The target is a helix-turn-helix transcriptional regulator from Terriglobia: MTVPIQRDIYPNLKLRIYTSGLRQNRMAKMLGIDEAHLSKIINGFREPSEDLRARIAELLHCDSAWLFHKVFVTEESPVMDSELRPPSK

The starting binder is a nanobody, numbered sequentially rather than by an antibody scheme: QVQLQESGGGLVQAGGSLRLSCAASGRTSSLYFVGWFRQAPGKEREFVTAIWLSDGSANYADSVKGRFTISRDNAKNTAYLQMNSLKPEDTAVYYCAGFRLIYSRDFGIKAYWGQGTQVTVSS

Predicted complex (target, then binder):
């Protein structure tokens, strides 16, 4: 893919999953979807259905409206990349 | 980089209250969320609460809703966790965490963790 990615992301969703300790393969199994589908939702490449949003919120014990708050991003901001360092372990 | 320091932990009887503080220093303007996590012995670290630094909206784990309140003082770069009606099952090491979003090719999260403060609730 050679064009910049412009998409809505769900930062609260990614944060909640990151902090939950649930592995993505286990979470996908519990939701009845494949791991690639879940990964695309988490990273903002696929919109989850209303039913799937509710099931994710129930699984994570978290308010659905908060989880699926949208932020629009573009990957074209080199200033942000040049000032960020990878996380230390 | 961001440094986080918790304070306010201690021993308290069931039904009591404690207020935890999390002071942030360093590149704190890049933080998106600040939150609290806890870990009891032999258990995995669990989410307690987090607050958006831009608008003050917050989310709580079901186990603490109505008993715990997160707040912030942006001028002091400090988040607070007011813990009321404490129960023995709230006994844990409480960690403050700050989170920065990484807007790169692969959207990600960078987490900064404090060293933790012990909360012990006796019956």
């Amino acid at each position: 893919m050679t064009v910049p990615i412009q998409r809505d992301i769900y930062p609260n969703l990614k944060l909640r999953i990151y902090t939950s300790g649930l592995r993505q393969n286990r979470m996908a199994k519990m939701l009845g979807i494949d791991e690639a589908h879940l990964s695309k939702i988490i990273n903002g490449f696929r919109e989850p259905s209303e039913d799937l949003r509710a099931r994710i919120a129930e699984l994570l014990h978290c308010d659905s409206a908060w989880l699926f708050h949208k932020v629009f991003v573009t990957e074209e901001s080199p200033v942000m990349d040049s000032e960020l360092r990878p996380p230390s372990k | 980089q961001v440094q986080l320091q918790e304070s306010g932990g201690g021993l308290v009887q069931a039904g009591g209250s404690l207020r935890l503080s999390c002071a942030a220093s360093g590149r704190t303007s890049s933080l998106y969320f600040v939150g609290w996590f806890r870990q009891a012995p032999g258990k995995e670290r669990e989410f307690v609460t987090a607050i958006w630094l831009s608008d003050g909206s917050a989310n709580y784990a079901d186990s603490v809703k109505g008993r715990f309140t997160i707040s912030r003082d942006n001028a002091k770069n400090t988040a607070y966790l007011q813990m009321n009606s404490l129960k023995p099952e709230d006994t844990a090491v409480y960690y403050c965490a700050g989170f920065r979003l990484i807007y790169s090719r692969d959207f990600g999260i960078k987490a900064y963790w404090g060293q933790g403060t012990q909360v012990t609730v006796s019956s």

The site on the target includes a helical stretch from Pro11 to Thr19, helical residues Asn43 and Trp66, strand residues Arg7, Ile9 and Val73, and a loop region toward the C-terminus. All structures and binding effects described here are computed, not measured. Each step mutates the reference, the best design so far. The first reference is the starting nanobody, which cannot be placed reliably on the target.

The first step changes Phe33 to Tyr in CDR1, with no predicted consequence for complex formation. Neither version settles into a dependable orientation, so the added hydroxyl has no identifiable partner. The reference is unchanged.

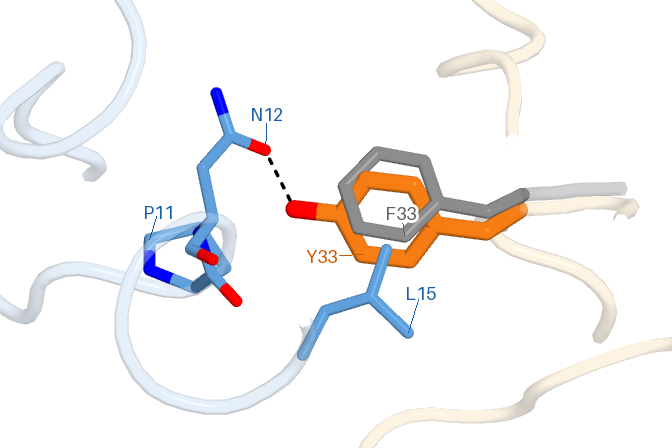
Phe33 to Tyr near target Pro11, Asn12 and Leu15, with the old side chain in gray, the new one in orange and target residues in blue. Dashes in these pictures mark polar contacts in a single prediction; only those that persist from model to model count as bonds in the text.

With Trp52 to Arg in CDR2, the binder is expected to bind far more tightly. A defined complex emerges, in which Arg52 hydrogen-bonds to target Asn12 and lies against target His69. A flexible polar side chain may fit here, or removing the bulky indole may be what matters. This variant becomes the reference.

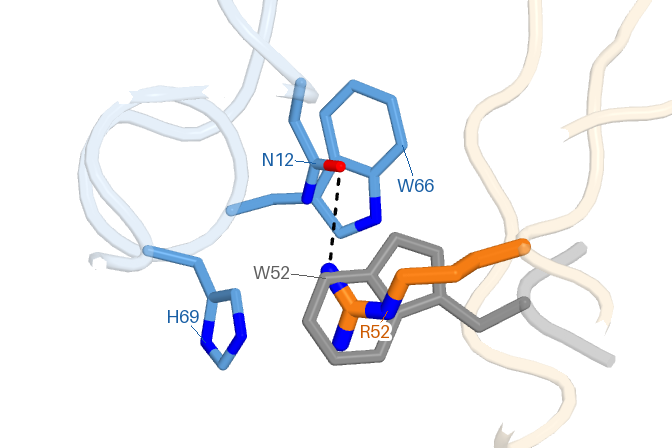
Trp52 to Arg, with target Asn12, Trp66 and His69.

By the model's reckoning, Phe33 to Tyr in this new background gives a weaker binder. Phe33 rests against target Pro11, Asn12 and Leu15. Tyrosine keeps these contacts and adds hydrogen bonds to the Pro11 and Asn12 backbone and the Asn12 side chain. However, binder Arg52 switches its hydrogen bond from Asn12 to target His69, and binder Phe107 loses its packing against target Asn43. The new bonds apparently do not repay the disturbance, and Phe33 stays.

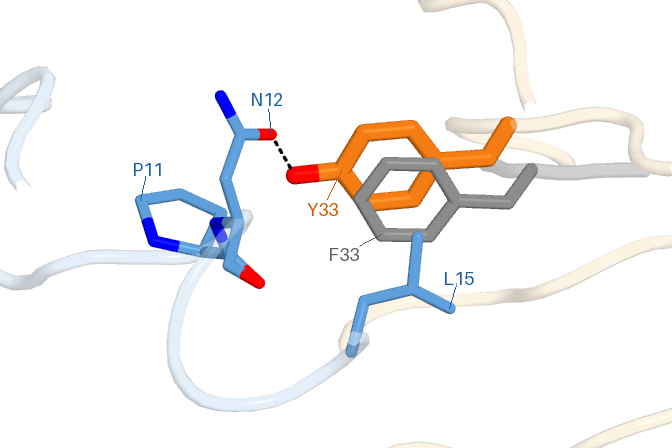
Phe33 to Tyr, with target Pro11, Asn12 and Leu15.

Tyr103 to Val and Lys110 to Ile, both in CDR3, are together predicted to enhance affinity. Tyr103 touches target Ile9, Val73 and Glu76 and forms a backbone hydrogen bond with Ser77. The smaller valine sits against target Val73 and Val79, a reasonable hydrophobic match. Lys110 only grazes target Asp81, and isoleucine finds no lasting partner. The binder repositions, giving up the bond from its Arg105 backbone to target Arg7. Both mutations are carried forward, their separate contributions unknown.

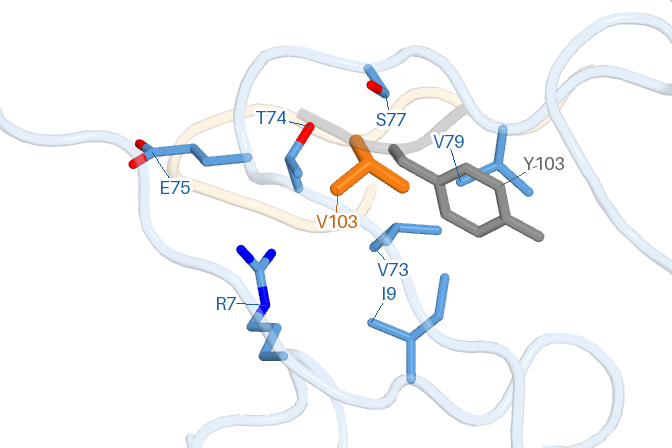
Tyr103 to Val, with target residues including Ile9, Val73, Ser77 and Val79.

Next come Tyr32 to Phe in CDR1 and Asn59 to Arg in CDR2, and the computed consequence is a large loss of binding. Position 32 keeps target Pro11 but loses Val79. Asn59 lies against target Trp66, while the longer arginine also reaches Cys62, the His61 backbone and Arg16. Repulsion between the binder and target arginines is a plausible cause, although the paired mutation and an altered orientation prevent a firm assignment. Neither change is kept.

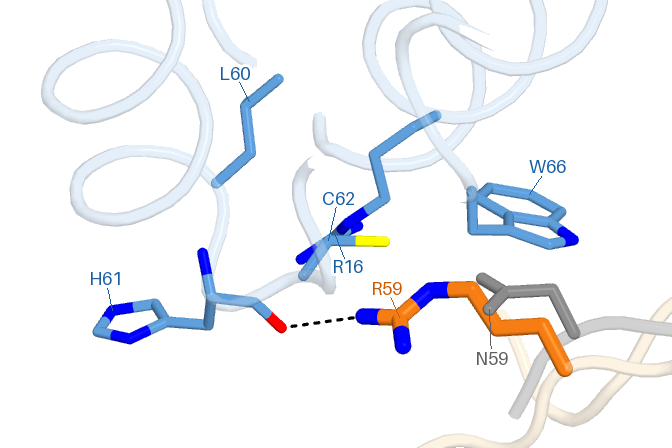
Asn59 to Arg, with target Arg16, His61, Cys62 and Trp66 among the residues drawn.

With Phe99 to Tyr and Val103 to Gln in CDR3, the binder is expected to bind less tightly. Either ring at position 99 contacts target Leu15, Tyr18 and Thr19. Glutamine, however, leaves target Val73 and Val79 for Glu75 and a hydrogen bond to the Thr74 backbone. As the binder moves, its Ser104 loses a backbone bond to target Arg7. Trading away hydrophobic contact may explain the decline, and the reference stands.

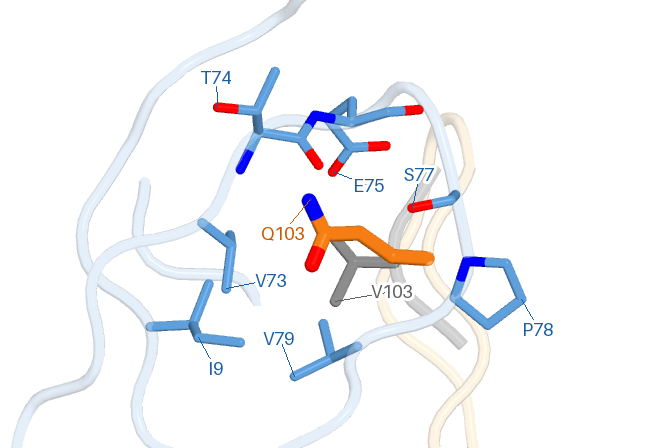
Val103 to Gln, with target residues including Val73, Thr74, Glu75 and Val79.

The model rates the CDR2 pair Leu53 to Lys and Ser57 to Glu as weaker than the reference. Position 53 stays clear of the target in both forms. Ser57 hydrogen-bonds to target Trp66, which the longer glutamate merely brushes. In the rearranged complex, binder Phe47 leaves target Thr19, while CDR3 gains hydrogen bonds to target Ser77 and Pro78. The losses seem to outweigh the gains, so both mutations are dropped.

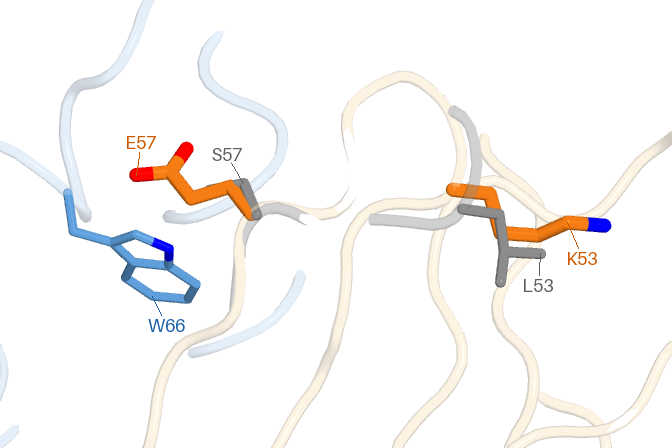
Ser57 to Glu and Leu53 to Lys, with target Trp66 and the old binder superimposed on the new pose.

Gly108 to Glu in CDR3 is predicted to be neutral for affinity. A carboxylate might be expected to pair with nearby target Lys14, but glutamate, like glycine, hardly reaches it. Opposite charges need suitable geometry to form a salt bridge. Gly108 remains.

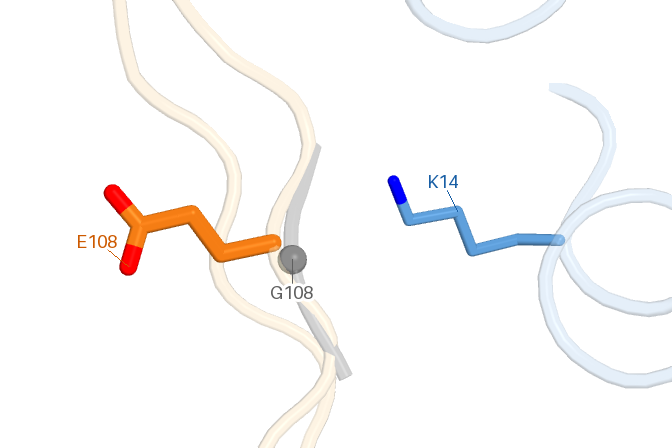
Gly108 to Glu, with target Lys14.

Combining Phe33 to Tyr with Phe107 to Leu in CDR3 yields a computed gain in binding. Tyr33 again hydrogen-bonds to target Pro11 and Asn12 and touches Leu15. Leu107 gives up phenylalanine's contact with target Pro11 but retains Ile9, Lys14 and Asn43, including backbone bonds to the latter two. The binder reseats, bringing its Arg105 against target Phe45 and its Asp106 into a hydrogen bond with Asn43. Meanwhile its Leu101 and Ile109 release target Pro11 and Leu15, respectively. The smaller leucine may let CDR3 settle better, though it is not tested alone. Both mutations enter the reference.

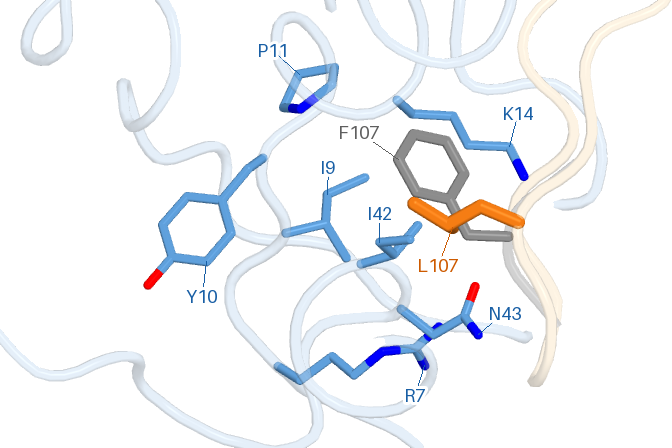
Phe107 to Leu, with target residues including Ile9, Pro11, Lys14 and Asn43.

With Ile109 to Tyr in CDR3, binding is expected to weaken. Isoleucine lies against target Lys14 and Tyr18. Tyrosine additionally reaches Leu15 and hydrogen-bonds to the Pro11 backbone, but binder Tyr33 loses its own bond there. The complex adjusts, with binder Val103 gaining contact with target Glu75 and binder Arg105 losing a backbone bond to it. The large ring seems to displace existing interactions, and Ile109 is retained.

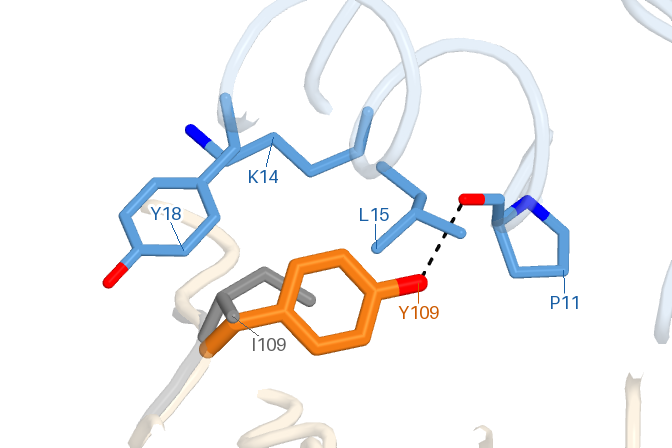
Ile109 to Tyr, with target Pro11, Lys14, Leu15 and Tyr18 and the old binder overlaid on the new pose.

By the model's estimate, Tyr33 to Phe with Ser104 to Gly in CDR3 binds about as well as the reference. Phe33 replaces the hydroxyl's hydrogen bonds with packing against target Pro11 and Asn12, and still touches Leu15. Glycine preserves the bond from position 104 to target Arg7, which uses the binder's backbone. Neither hydroxyl appears essential, and the reference is unchanged.

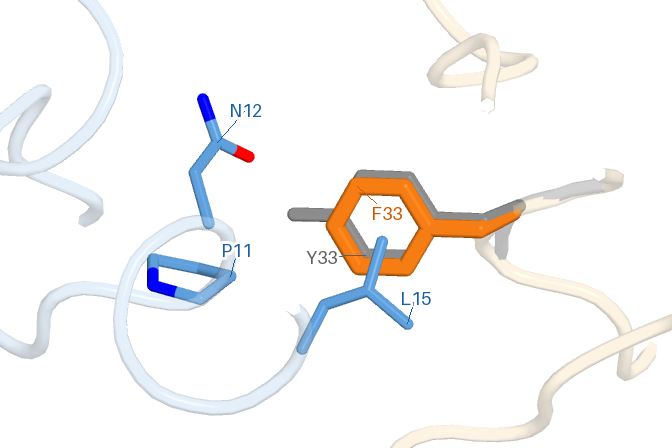
Tyr33 to Phe, with target Pro11, Asn12 and Leu15 and the old binder overlaid on the new pose.

Ser30 to Thr in CDR1 with Leu107 to Tyr is predicted to reduce affinity sharply. Thr30 skims target Arg85, where serine had no regular partner. Tyr107 keeps leucine's packing partners and adds hydrogen bonds to the backbone of target Tyr10 and Ile42. Yet its own backbone bond to target Asn43 disappears, as does the bond from binder Asp106 to Asn43. This disruption is the likelier cause, and the pair is discarded.

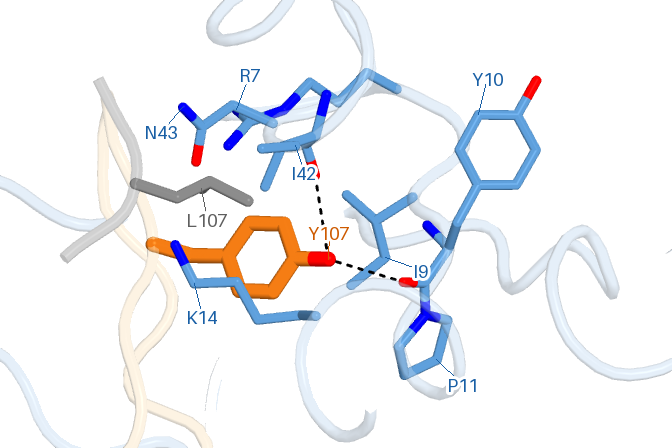
Leu107 to Tyr, with target residues including Tyr10, Lys14, Ile42 and Asn43.

For Ser29 to Tyr in CDR1 together with Leu107 to Thr, the modelled result is a large loss of binding. Position 29 forfeits only a marginal contact with target Arg85. Thr107 keeps the backbone bonds to target Lys14 and Asn43 and hydrogen-bonds to Arg7, but no longer packs against Ile9, Lys14 or Asn43, and the binder moves. Threonine is probably too small and polar to fill leucine's place. The reference stands.

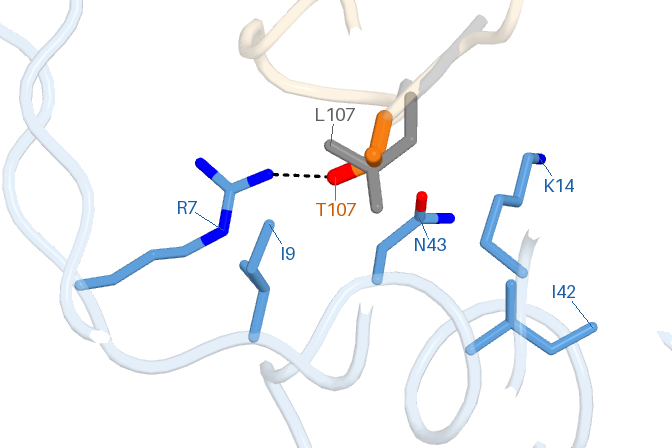
Leu107 to Thr, with target Arg7, Ile9, Lys14, Ile42 and Asn43.

With Arg52 to Thr and Val103 to Ile, the binder is expected to bind about as tightly as before. Threonine loses the hydrogen bond to target Asn12, only brushing it and Trp66, while binder Tyr33 gains packing against Asn12. Isoleucine keeps target Val73 and adds Glu75. Unless these effects offset one another, the earlier gain at position 52 may owe more to removing tryptophan than to introducing arginine. Neither mutation is adopted.

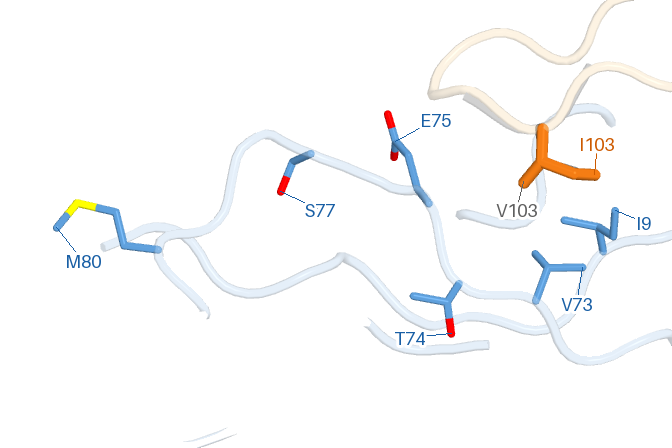
Val103 to Ile, with target residues including Val73, Glu75 and Ser77.

The model judges the Tyr33 to Met variant a weaker binder. Methionine touches target Leu15 and Trp66 but loses the hydrogen bonds to Pro11 and Asn12. The binder reorients, and its Tyr32 picks up contacts with target Asn12 and Leu15. Since phenylalanine is tolerated at position 33, the missing ring probably matters more than the missing hydroxyl. Tyr33 stays.

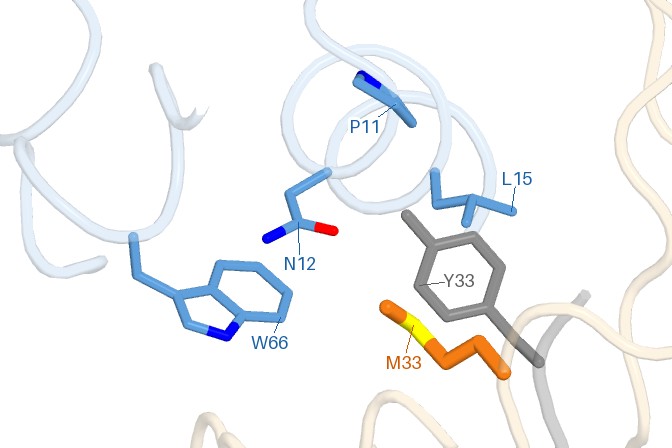
Tyr33 to Met, with target Pro11, Asn12, Leu15 and Trp66.

Asp55 to Asn in CDR2 with Phe99 to Leu is predicted to enhance affinity. Position 55 has no persistent partner in either form, and Leu99 only grazes target Leu15 and Tyr18, against which phenylalanine rests. These local contacts do not explain the gain, which may come from CDR3 repositioning. Binder Leu101 regains target Pro11, Ile102 meets target Ser77, and Val103 forms a backbone bond with Ser77. Binder Arg105 loses its bond to target Glu75, and Ala111 leaves target Tyr18. Both mutations are carried forward.

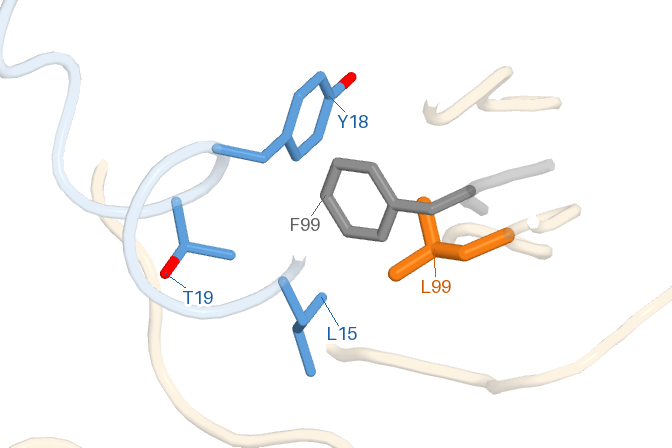
Phe99 to Leu, with target Leu15, Tyr18 and Thr19.

Ser30 to Ile makes no appreciable difference to computed binding. Serine scarcely reaches target Met80, and isoleucine holds no contact, so its extra hydrophobic surface goes unused. Ser30 is retained.

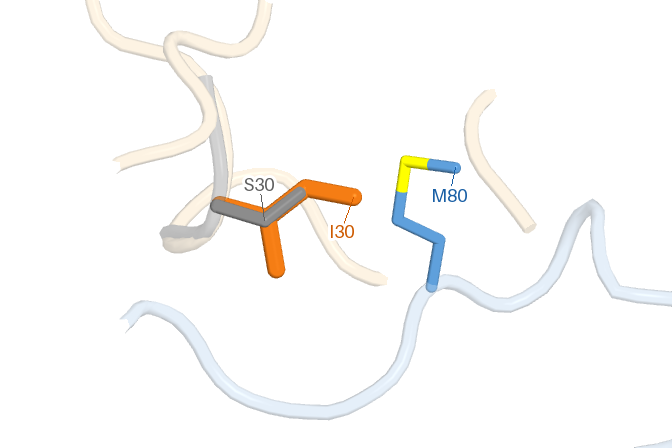
Ser30 to Ile, with target Met80.

The best design therefore carries Phe33 to Tyr, Trp52 to Arg, Asp55 to Asn, Phe99 to Leu, Tyr103 to Val, Phe107 to Leu and Lys110 to Ile. Its interface is modelled with confidence, and it is predicted to bind far better than the starting nanobody.

Its sequence is: QVQLQESGGGLVQAGGSLRLSCAASGRTSSLYYVGWFRQAPGKEREFVTAIRLSNGSANYADSVKGRFTISRDNAKNTAYLQMNSLKPEDTAVYYCAGLRLIVSRDLGIIAYWGQGTQVTVSS

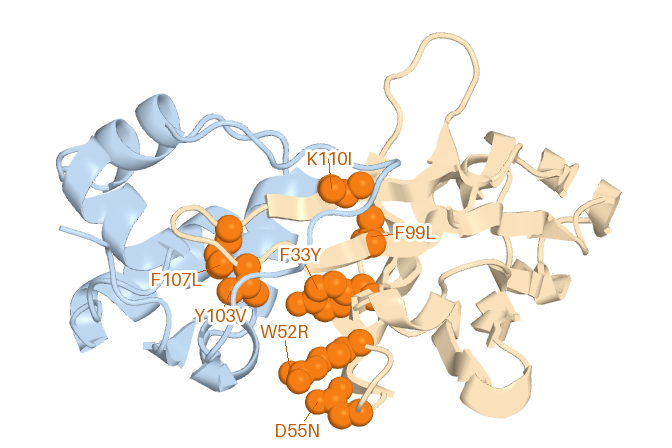
The whole final complex, with the target in pale blue, the binder in pale orange and side chains that differ from the start as orange spheres.

The predictions favor an interface carried mainly by CDR3. Binder position 107 suits a hydrophobic residue such as leucine against target Ile9, Lys14 and Asn43. Position 103 suits valine or isoleucine beside target Val73, and position 109 suits isoleucine against target Lys14 and Tyr18. The binder's backbone supplies hydrogen bonds from positions 101 and 103 to target Ser77, from 104 to Arg7, and from 107 to Lys14 and Asn43. Binder Asp106 also bonds to target Asn43, and binder Arg100 forms a salt bridge with target Glu83. Outside CDR3, the predictions favor an aromatic ring at position 33, facing target Pro11, Asn12 and Leu15, and small polar residues at 57 and 59, beside target Trp66.

They disfavor tryptophan at binder position 52, methionine at 33 and tyrosine at 109. On the less direct evidence of paired mutations, they also disfavor tyrosine or threonine at 107, glutamine at 103, glutamate at 57 and a positive charge at 59, near target Arg16. Throughout, a new hydrogen bond offers little predicted benefit when it costs hydrophobic packing or a bond already in place.